Phosphinothricin acetyltransferase belongs to a family of enzymes that inactivate the herbicide phosphinothricin by acetylation. The target was the protein from a Bacteroidota bacterium, or possibly one domain of it.

Target sequence: MSSIQIREAQVSDAGPITNIYNYYIRETILTFDLDEIGISDFEKKIPTIQKSYPFIVATQNNRVIGYAYASQWKTKAAYKHTAETTIYMNPDDRSKGTGLRLYNALLSSMPLYDLVTAIGGITIPNEASIKLHKKLGFHKVAEFKKVGFKFDEWIDVEYWQKHVG

The site combined a helical face, running from Leu100 to Tyr113, with a neighbouring strand bearing Ile6, Arg7 and Glu8. Ile56, Gln50 and the N-terminal loop completed it. The starting design, a 66-residue minibinder, lay against this surface through its first helix and served as the initial working design.

Starting sequence: SRRMTMDELRSAIDTNTVILAALQRKQEALADSGDKEKQKSVALMIIATRLMIQAAKEELERQERQ

Backbone model:
């Protein structure tokens, strides 16, 4: 069985990353984007994010099996040391613990980007994501009720916080 | 003085690989800054991070042979 590797995302990963994200758009409540996107969105997003934040992938057999990045939390300048974190695993991933490895690597790198606070949004229900965030030392700080609408249903969001710096 | 497990070694390799990439970007950003102390500090961190990755890989290989 070939090993899992974690590395910086490259622009050439945009295709596989887009395929993963579009699956979650079509099939899940885990993103509130409603329309599938083209590869060019991630081709631009990867280098744009990497100017100020980490953007990394997990690979197996040279295939992208997950990605994670940090991004701007809010635009006002006083928020500059806070980032939102995002992680998605390829739905075909059969490894165990790769999400934990990927997210841990993301969080461990954040202090080098002058980041102090990580904020993760979790659409509810999602027990797997809640367990993952708890294991990584996040704690719940907010619940927003009926803030998303997808698949003809209202969806709650929880926000979870960790100090990384 | 607990010996690292194979999973802990893999996680250490993951983390330090991502940290190394971030340090290399920071080094590039500092190249023309004139901040010689920061340049030296980042350069030393890069060296230490590479050594930690190599040591963890060697130990992981040693444990895999057992």
């Amino acid at each position: 069985m070939s090993s899992i590797q974690i590395r910086e995302a490259q622009v050439s990963d945009a295709g596989p990353i887009t395929n993963i994200y579009n699956y979650y758009i079509r099939e899940t409540i885990l993103t509130f984007d409603l329309d599938e996107i083209g590869i060019s969105d991630f081709e631009k997003k990867i280098p744009t994010i990497q100017k100020s934040y980490p953007f990394i992938v997990a690979t197996q057999n040279n295939r992208v099996i997950g990605y994670a990045y940090a991004s701007q939390w809010k635009t006002k300048a006083a928020y500059k040391h806070t980032a939102e974190t995002t992680i998605y695993m390829n739905p075909d991933d059969r490894s165990k613990g790769t999400g934990l490895r990927l997210y841990n690597a993301l969080l461990s790198s954040m202090p080098l980007y002058d980041l102090v606070t990580a904020i993760g949004g979790i659409t509810i229900p999602n027990e797997a994501s809640i367990k993952l965030h708890k294991k990584l030392g996040f704690h719940k700080v907010a619940e927003f009720k009926k803030v998303g609408f997808k698949f003809d249903e209202w969806i709650d969001v929880e926000y979870w916080q960790k100090h990384v710096g | 003085s607990r010996r690292m497990t194979m999973d802990e070694l893999r996680s250490a390799i993951d983390t330090n690989t991502v940290i190394l990439a971030a340090l290399q970007r920071k080094q590039e950003a500092l190249a023309d800054s004139g901040d010689k102390e920061k340049q030296k500090s980042v350069a030393l961190m890069i060296i230490a991070t590479r050594l930690m990755i190599q040591a963890a890989k060697e130990e992981l290989e040693r444990q895999e042979r057992q």

All structures and outcomes described here were computed, and no affinity was measured. Substitutions always refer to the binder.

## I19Q, A22F and R25L

Here I19Q, A22F and R25L were examined together, and predicted binding was greatly diminished. Binder Ile19 had rested on target Leu112, and binder Ala22 on Leu112 and Tyr113, while binder Arg25 formed a salt bridge with Glu8 and a hydrogen bond to Gln50. The variant could not be placed reliably on the target. Added polarity, added bulk or the lost charge pair could each have been responsible.

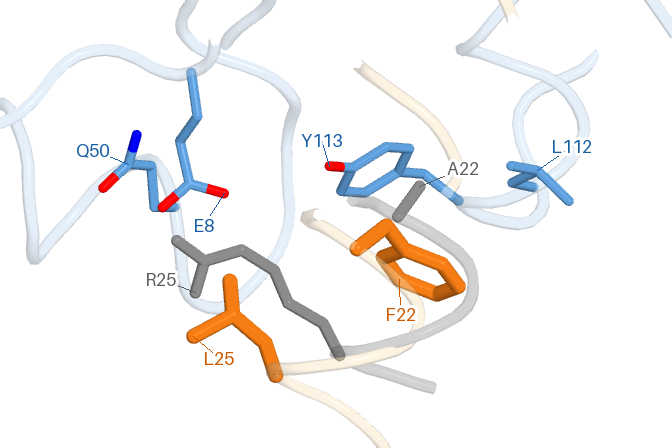
A22F and R25L near target Glu8, Gln50, Leu112 and Tyr113, with old side chains in gray, new ones in orange and target residues in blue. Dashes in these pictures mark polar contacts in a single prediction; the text counts only contacts that most of the models share.

## L23V

The takeaway for L23V was that predicted binding deteriorated. Leucine had packed against target Leu112, which valine only grazed. Both are nonpolar, so the shorter reach was the likely cause.

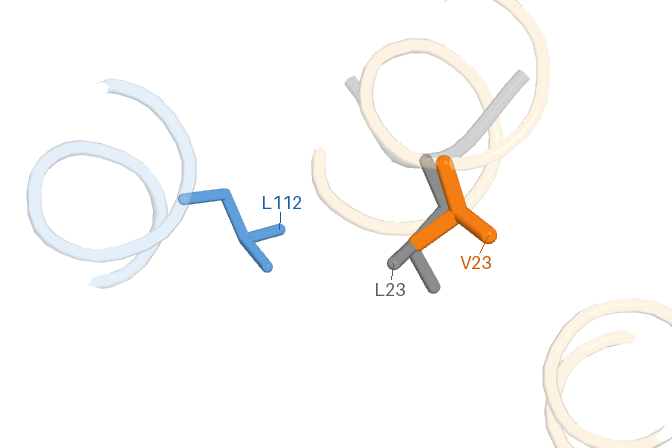
L23V beside target Leu112.

## D14R and A21L

The D14R/A21L variant showed sharply reduced predicted binding. Binder Asp14 had lain against target Ile6 and paired with Arg101, and binder Ala21 had touched Glu8. No dependable pose emerged. Placing a positive charge opposite Arg101 was a plausible cause, although A21L could not be excluded.

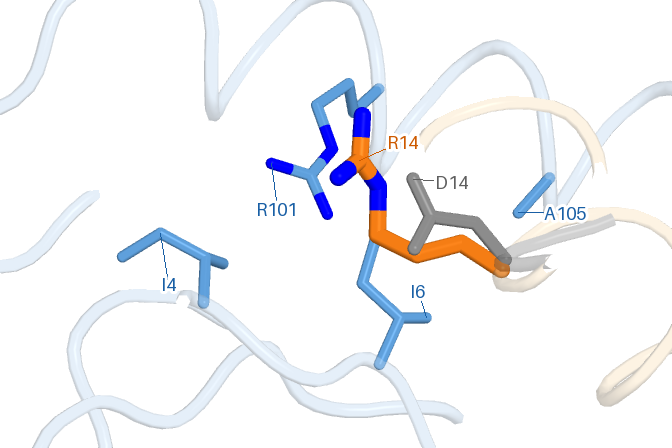
D14R, with the variant overlaid on the earlier pose, near target Ile4, Ile6, Arg101 and Ala105.

## I19S and A22L

When I19S and A22L were examined, predicted binding was severely diminished. Binder Leu22 retained alanine's contacts with target Leu112 and Tyr113, but Ser19 scarcely reached Leu112, and binder Leu23 lost its hold on that residue. The nonpolar cluster appeared to have loosened, through the small polar serine, the bulkier leucine or both.

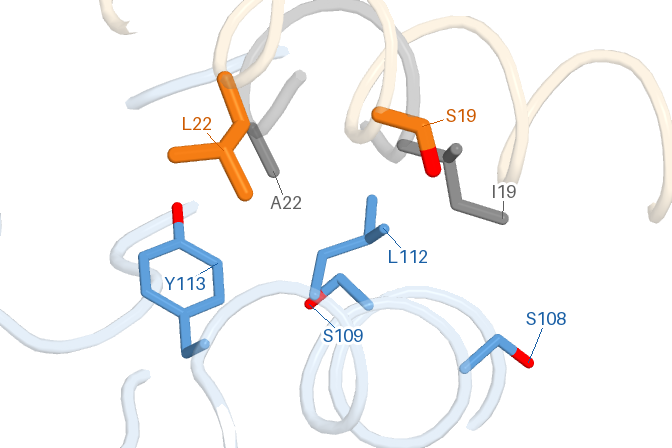
A22L and I19S near target Ser108, Ser109, Leu112 and Tyr113.

## D14W and A22L

With D14W and A22L, predicted binding deteriorated markedly. Binder Trp14 packed against target Ile4, Ile6 and Arg101 and hydrogen-bonded to the Ile4 backbone, but could not form aspartate's salt bridge. Binder Leu22 additionally reached Glu8, and positions 11, 15 and 18 gained packing, while Ala21 left Glu8 and Arg25 left Gln50. The new contacts evidently did not offset the losses, and neither substitution could be singled out.

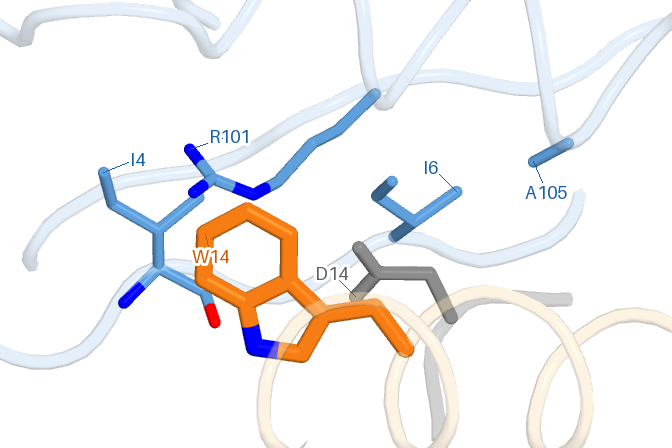
D14W near target Ile4, Ile6, Arg101 and Ala105.

## A21I

The A21I variant showed essentially unchanged predicted binding. Isoleucine lay against target Glu8 as alanine had, and binder Thr15 gained contact with Asn104. The position apparently had room for a branched side chain, but the substitution was not retained.

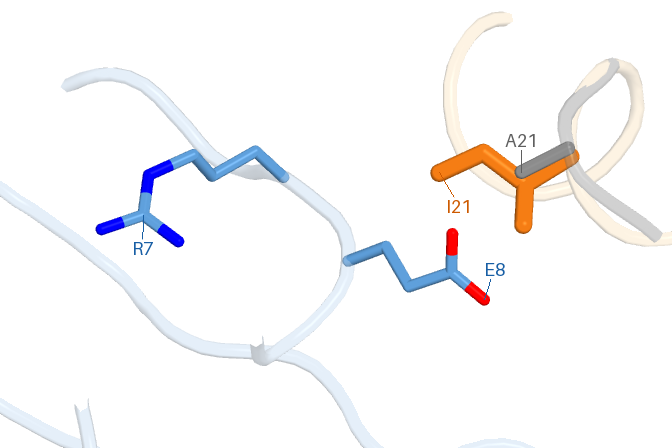
A21I beside target Arg7 and Glu8.

## V18A and A48E

Here V18A and A48E were examined. Predicted binding was enhanced, and both entered the working design. Binder Val18 had contacted target Ile56 and Ser109, whereas alanine sat against Ala105. Binder Thr15 gained packing on Asn104, and binder Arg10 came close to the similarly charged Arg101. Position 48, on the second helix, made no lasting target contact in either form. The smaller residue at 18 may have let the helix settle differently, although its effect was not isolated.

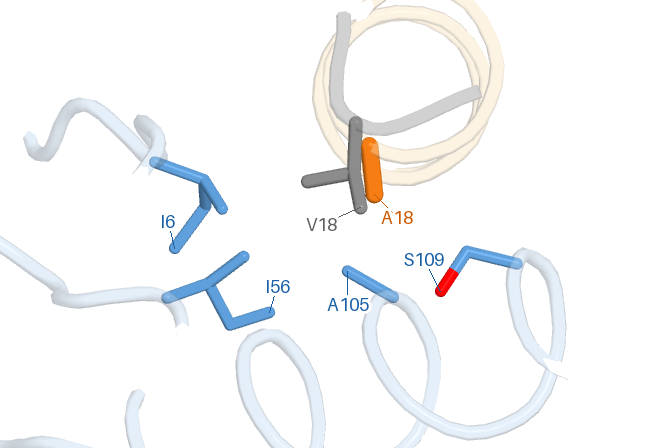
V18A among target Ile6, Ile56, Ala105 and Ser109.

## R10Y

The takeaway for R10Y was that predicted binding held steady. Tyrosine removed the positive charge near target Arg101, kept the packing there and also reached Ser2. These contacts looked favorable and did not explain the lack of gain. Arginine remained in the working design.

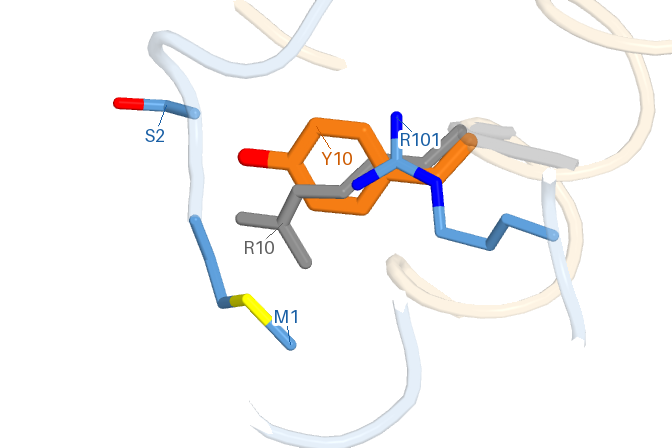
R10Y near target Met1, Ser2 and Arg101.

## T17V

The T17V variant showed little change in predicted binding and was set aside. Threonine had brushed target Ile6, and the similarly sized valine brushed Ile6 and Arg7. Binder Arg10 no longer approached the charge of Arg101, again without evident benefit.

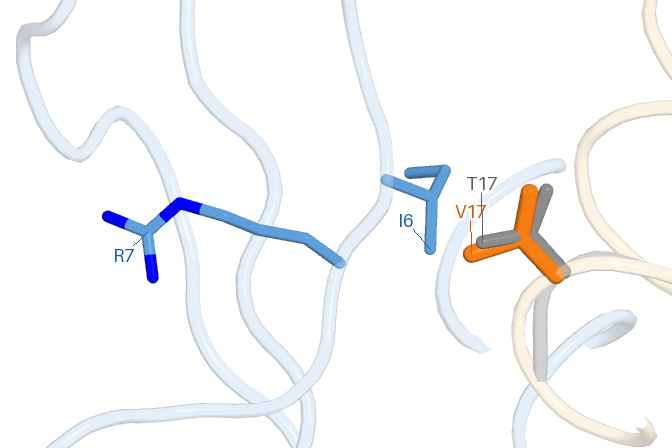
T17V beside target Ile6 and Arg7.

## R10Y, T15A and A21I

When R10Y, T15A and A21I were examined together, predicted binding was enhanced, and all three were carried forward. Binder Tyr10 packed on target Arg101 without charge repulsion, and binder Ile21 spanned Arg7 and Glu8. Binder Thr15 had pressed on Asn104 and Ser108, whereas alanine only skimmed these and Ala105. Binder Ser11 lost its hydrogen bond to Asn104. Since R10Y and A21I had each been neutral alone, the gain may have come from reduced bulk at 15 or from the combination.

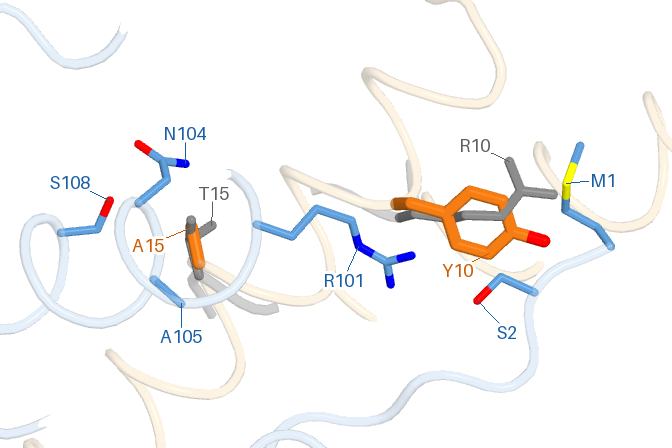
T15A and R10Y near target Met1, Ser2, Arg101, Asn104, Ala105 and Ser108.

## S11A

For S11A, predicted binding held steady, and the substitution was not kept. Serine now made only marginal contact with target Arg101 and Asn104, and alanine just reached Asn104. The hydroxyl seemed to be contributing little.

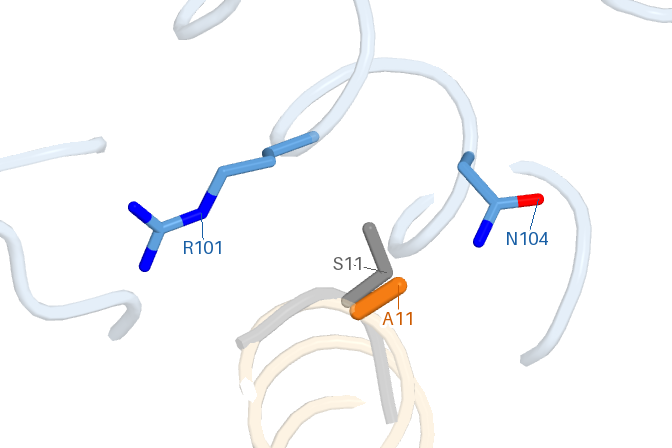
S11A beside target Arg101 and Asn104.

## S11L

The S11L variant showed improved predicted binding and became the working design. Where serine had hardly met the target, leucine packed against Leu100, Arg101 and Asn104. Given the neutral result with alanine, the gain probably came from a nonpolar side chain long enough to cover this surface.

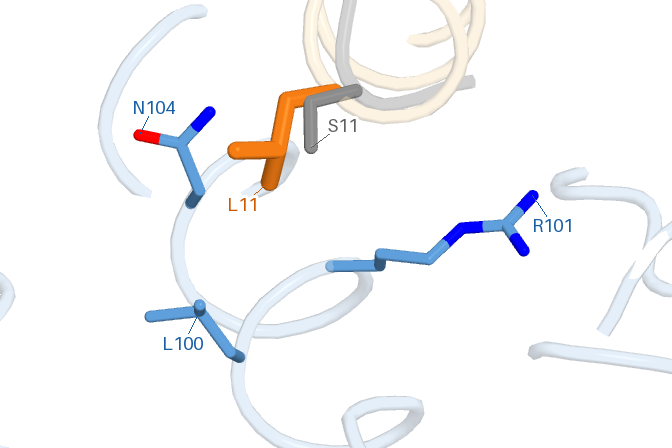
S11L near target Leu100, Arg101 and Asn104.

## E37P

Here E37P was examined. Predicted binding was largely unaffected, and it was not adopted. Neither glutamate nor proline at this second-helix position made persistent contact with the target.

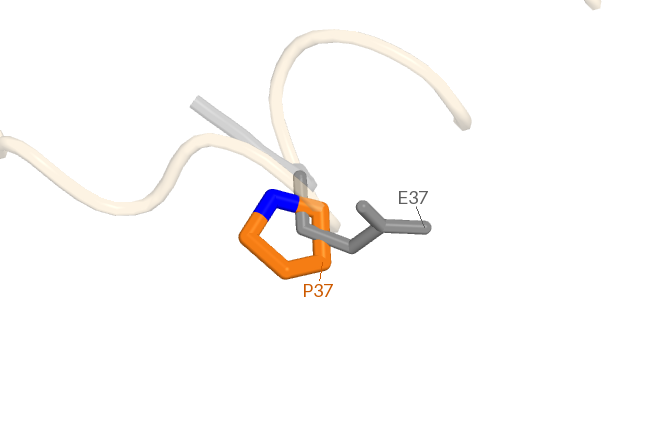
E37P, with no target residue near enough to be drawn.

## T17V, A55T and E64L

The takeaway for T17V, A55T and E64L was that predicted binding held steady, so none was retained. Valine packed on target Ile6 much as threonine now did. On the binder's second helix, position 55 stayed clear of the target, and Leu64 gave up glutamate's faint contact with Ser2.

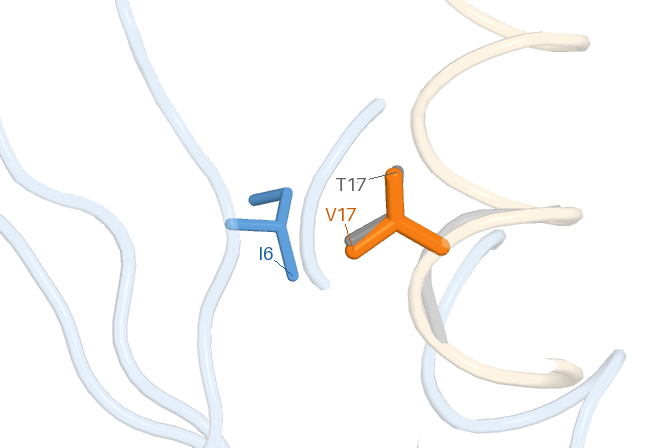
T17V beside target Ile6.

## Y10R, A15I and I21A

The Y10R/A15I/I21A variant showed greatly reduced predicted binding. Binder Arg10 kept tyrosine's contact with target Arg101 but not Ser2, and binder Ala21 kept Glu8 but not Arg7. Binder Ile15 pressed on Ser108, which alanine had only skimmed. Elsewhere, binder Leu11, Ile19 and Arg25 lost packing on Leu100, Ser108 and Glu8, respectively. Such dispersed losses suggested that bulk at 15 had displaced the helix, although the substitutions were not separated here.

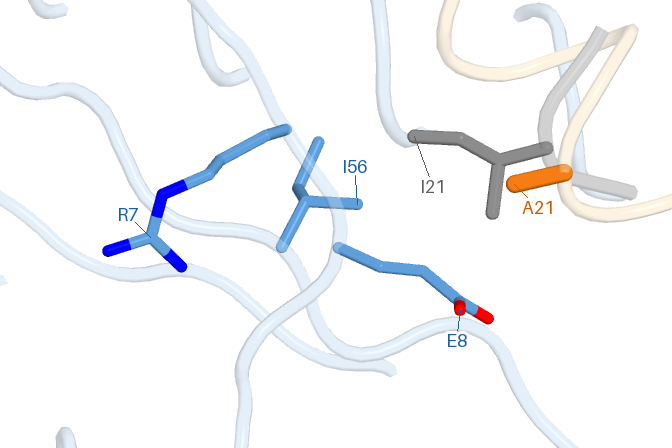
I21A near target Arg7, Glu8 and Ile56.

## Y10R

When Y10R was examined alone, predicted binding was essentially unaffected, and tyrosine was kept. Arginine packed on target Arg101 despite their like charges, while its position lost contact with Ser2 and binder Leu11 left Leu100. This tolerance implied that the preceding decline involved A15I, I21A or their combination with Y10R.

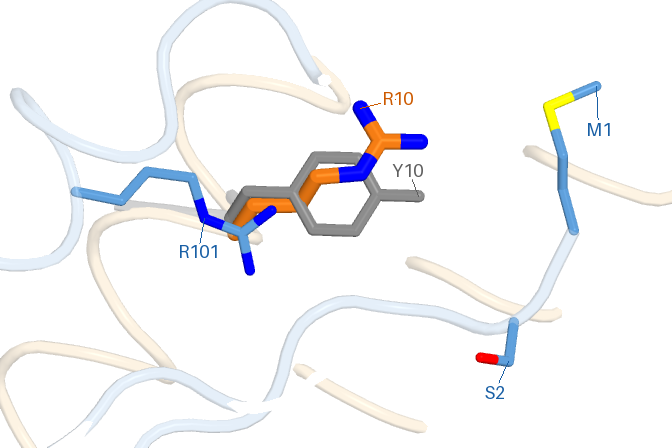
Y10R near target Met1, Ser2 and Arg101.

## E28A, D32G and K36E

With E28A, D32G and K36E, predicted binding held steady, and the working design was left as it was. These positions, in the first helix, connecting loop and second helix, had no stable target contact before or after substitution.

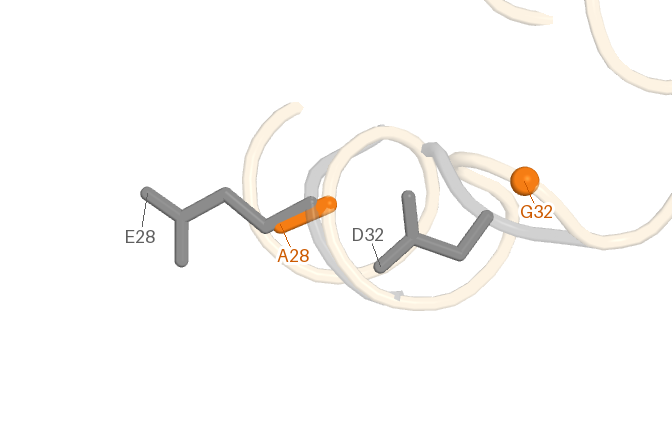
E28A and D32G, with no target residue near enough to be drawn.

## The final design and its interface

The best design carried R10Y, S11L, T15A, V18A, A21I and A48E. Its interface was modelled with confidence, and its predicted binding far exceeded that of the starting design.

Final sequence: SRRMTMDELYLAIDANTAILIALQRKQEALADSGDKEKQKSVALMIIETRLMIQAAKEELERQERQ

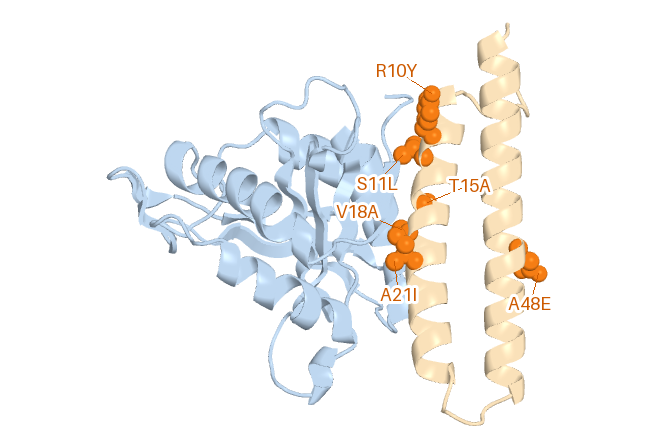
The final complex, with the target in pale blue, the binder in pale orange and side chains differing from the start as orange spheres.

The predictions favored a single binding helix with nonpolar packing and well-placed charges. Binder Leu11 covered target Leu100, Arg101 and Asn104, while Ile19, Ala22 and Leu23 gathered around Leu112, with Ala22 also meeting Tyr113. An acidic residue at 14 complemented target Arg101, and arginine at 25 engaged Glu8 and Gln50. Alanine was favored at 15 and 18, facing the target helix near Ala105, and isoleucine at 21 lay over Arg7 and Glu8, although these gains arose only in combinations. Position 10 accepted tyrosine or arginine, position 17 accepted threonine or valine, and changes confined to positions away from the interface mattered little.

The clearest change to avoid was shortening Leu23. On the less direct evidence of combined substitutions, the predictions also disfavored polar residues at 19, bulky residues at 15 or 22, and replacing Asp14 or Arg25.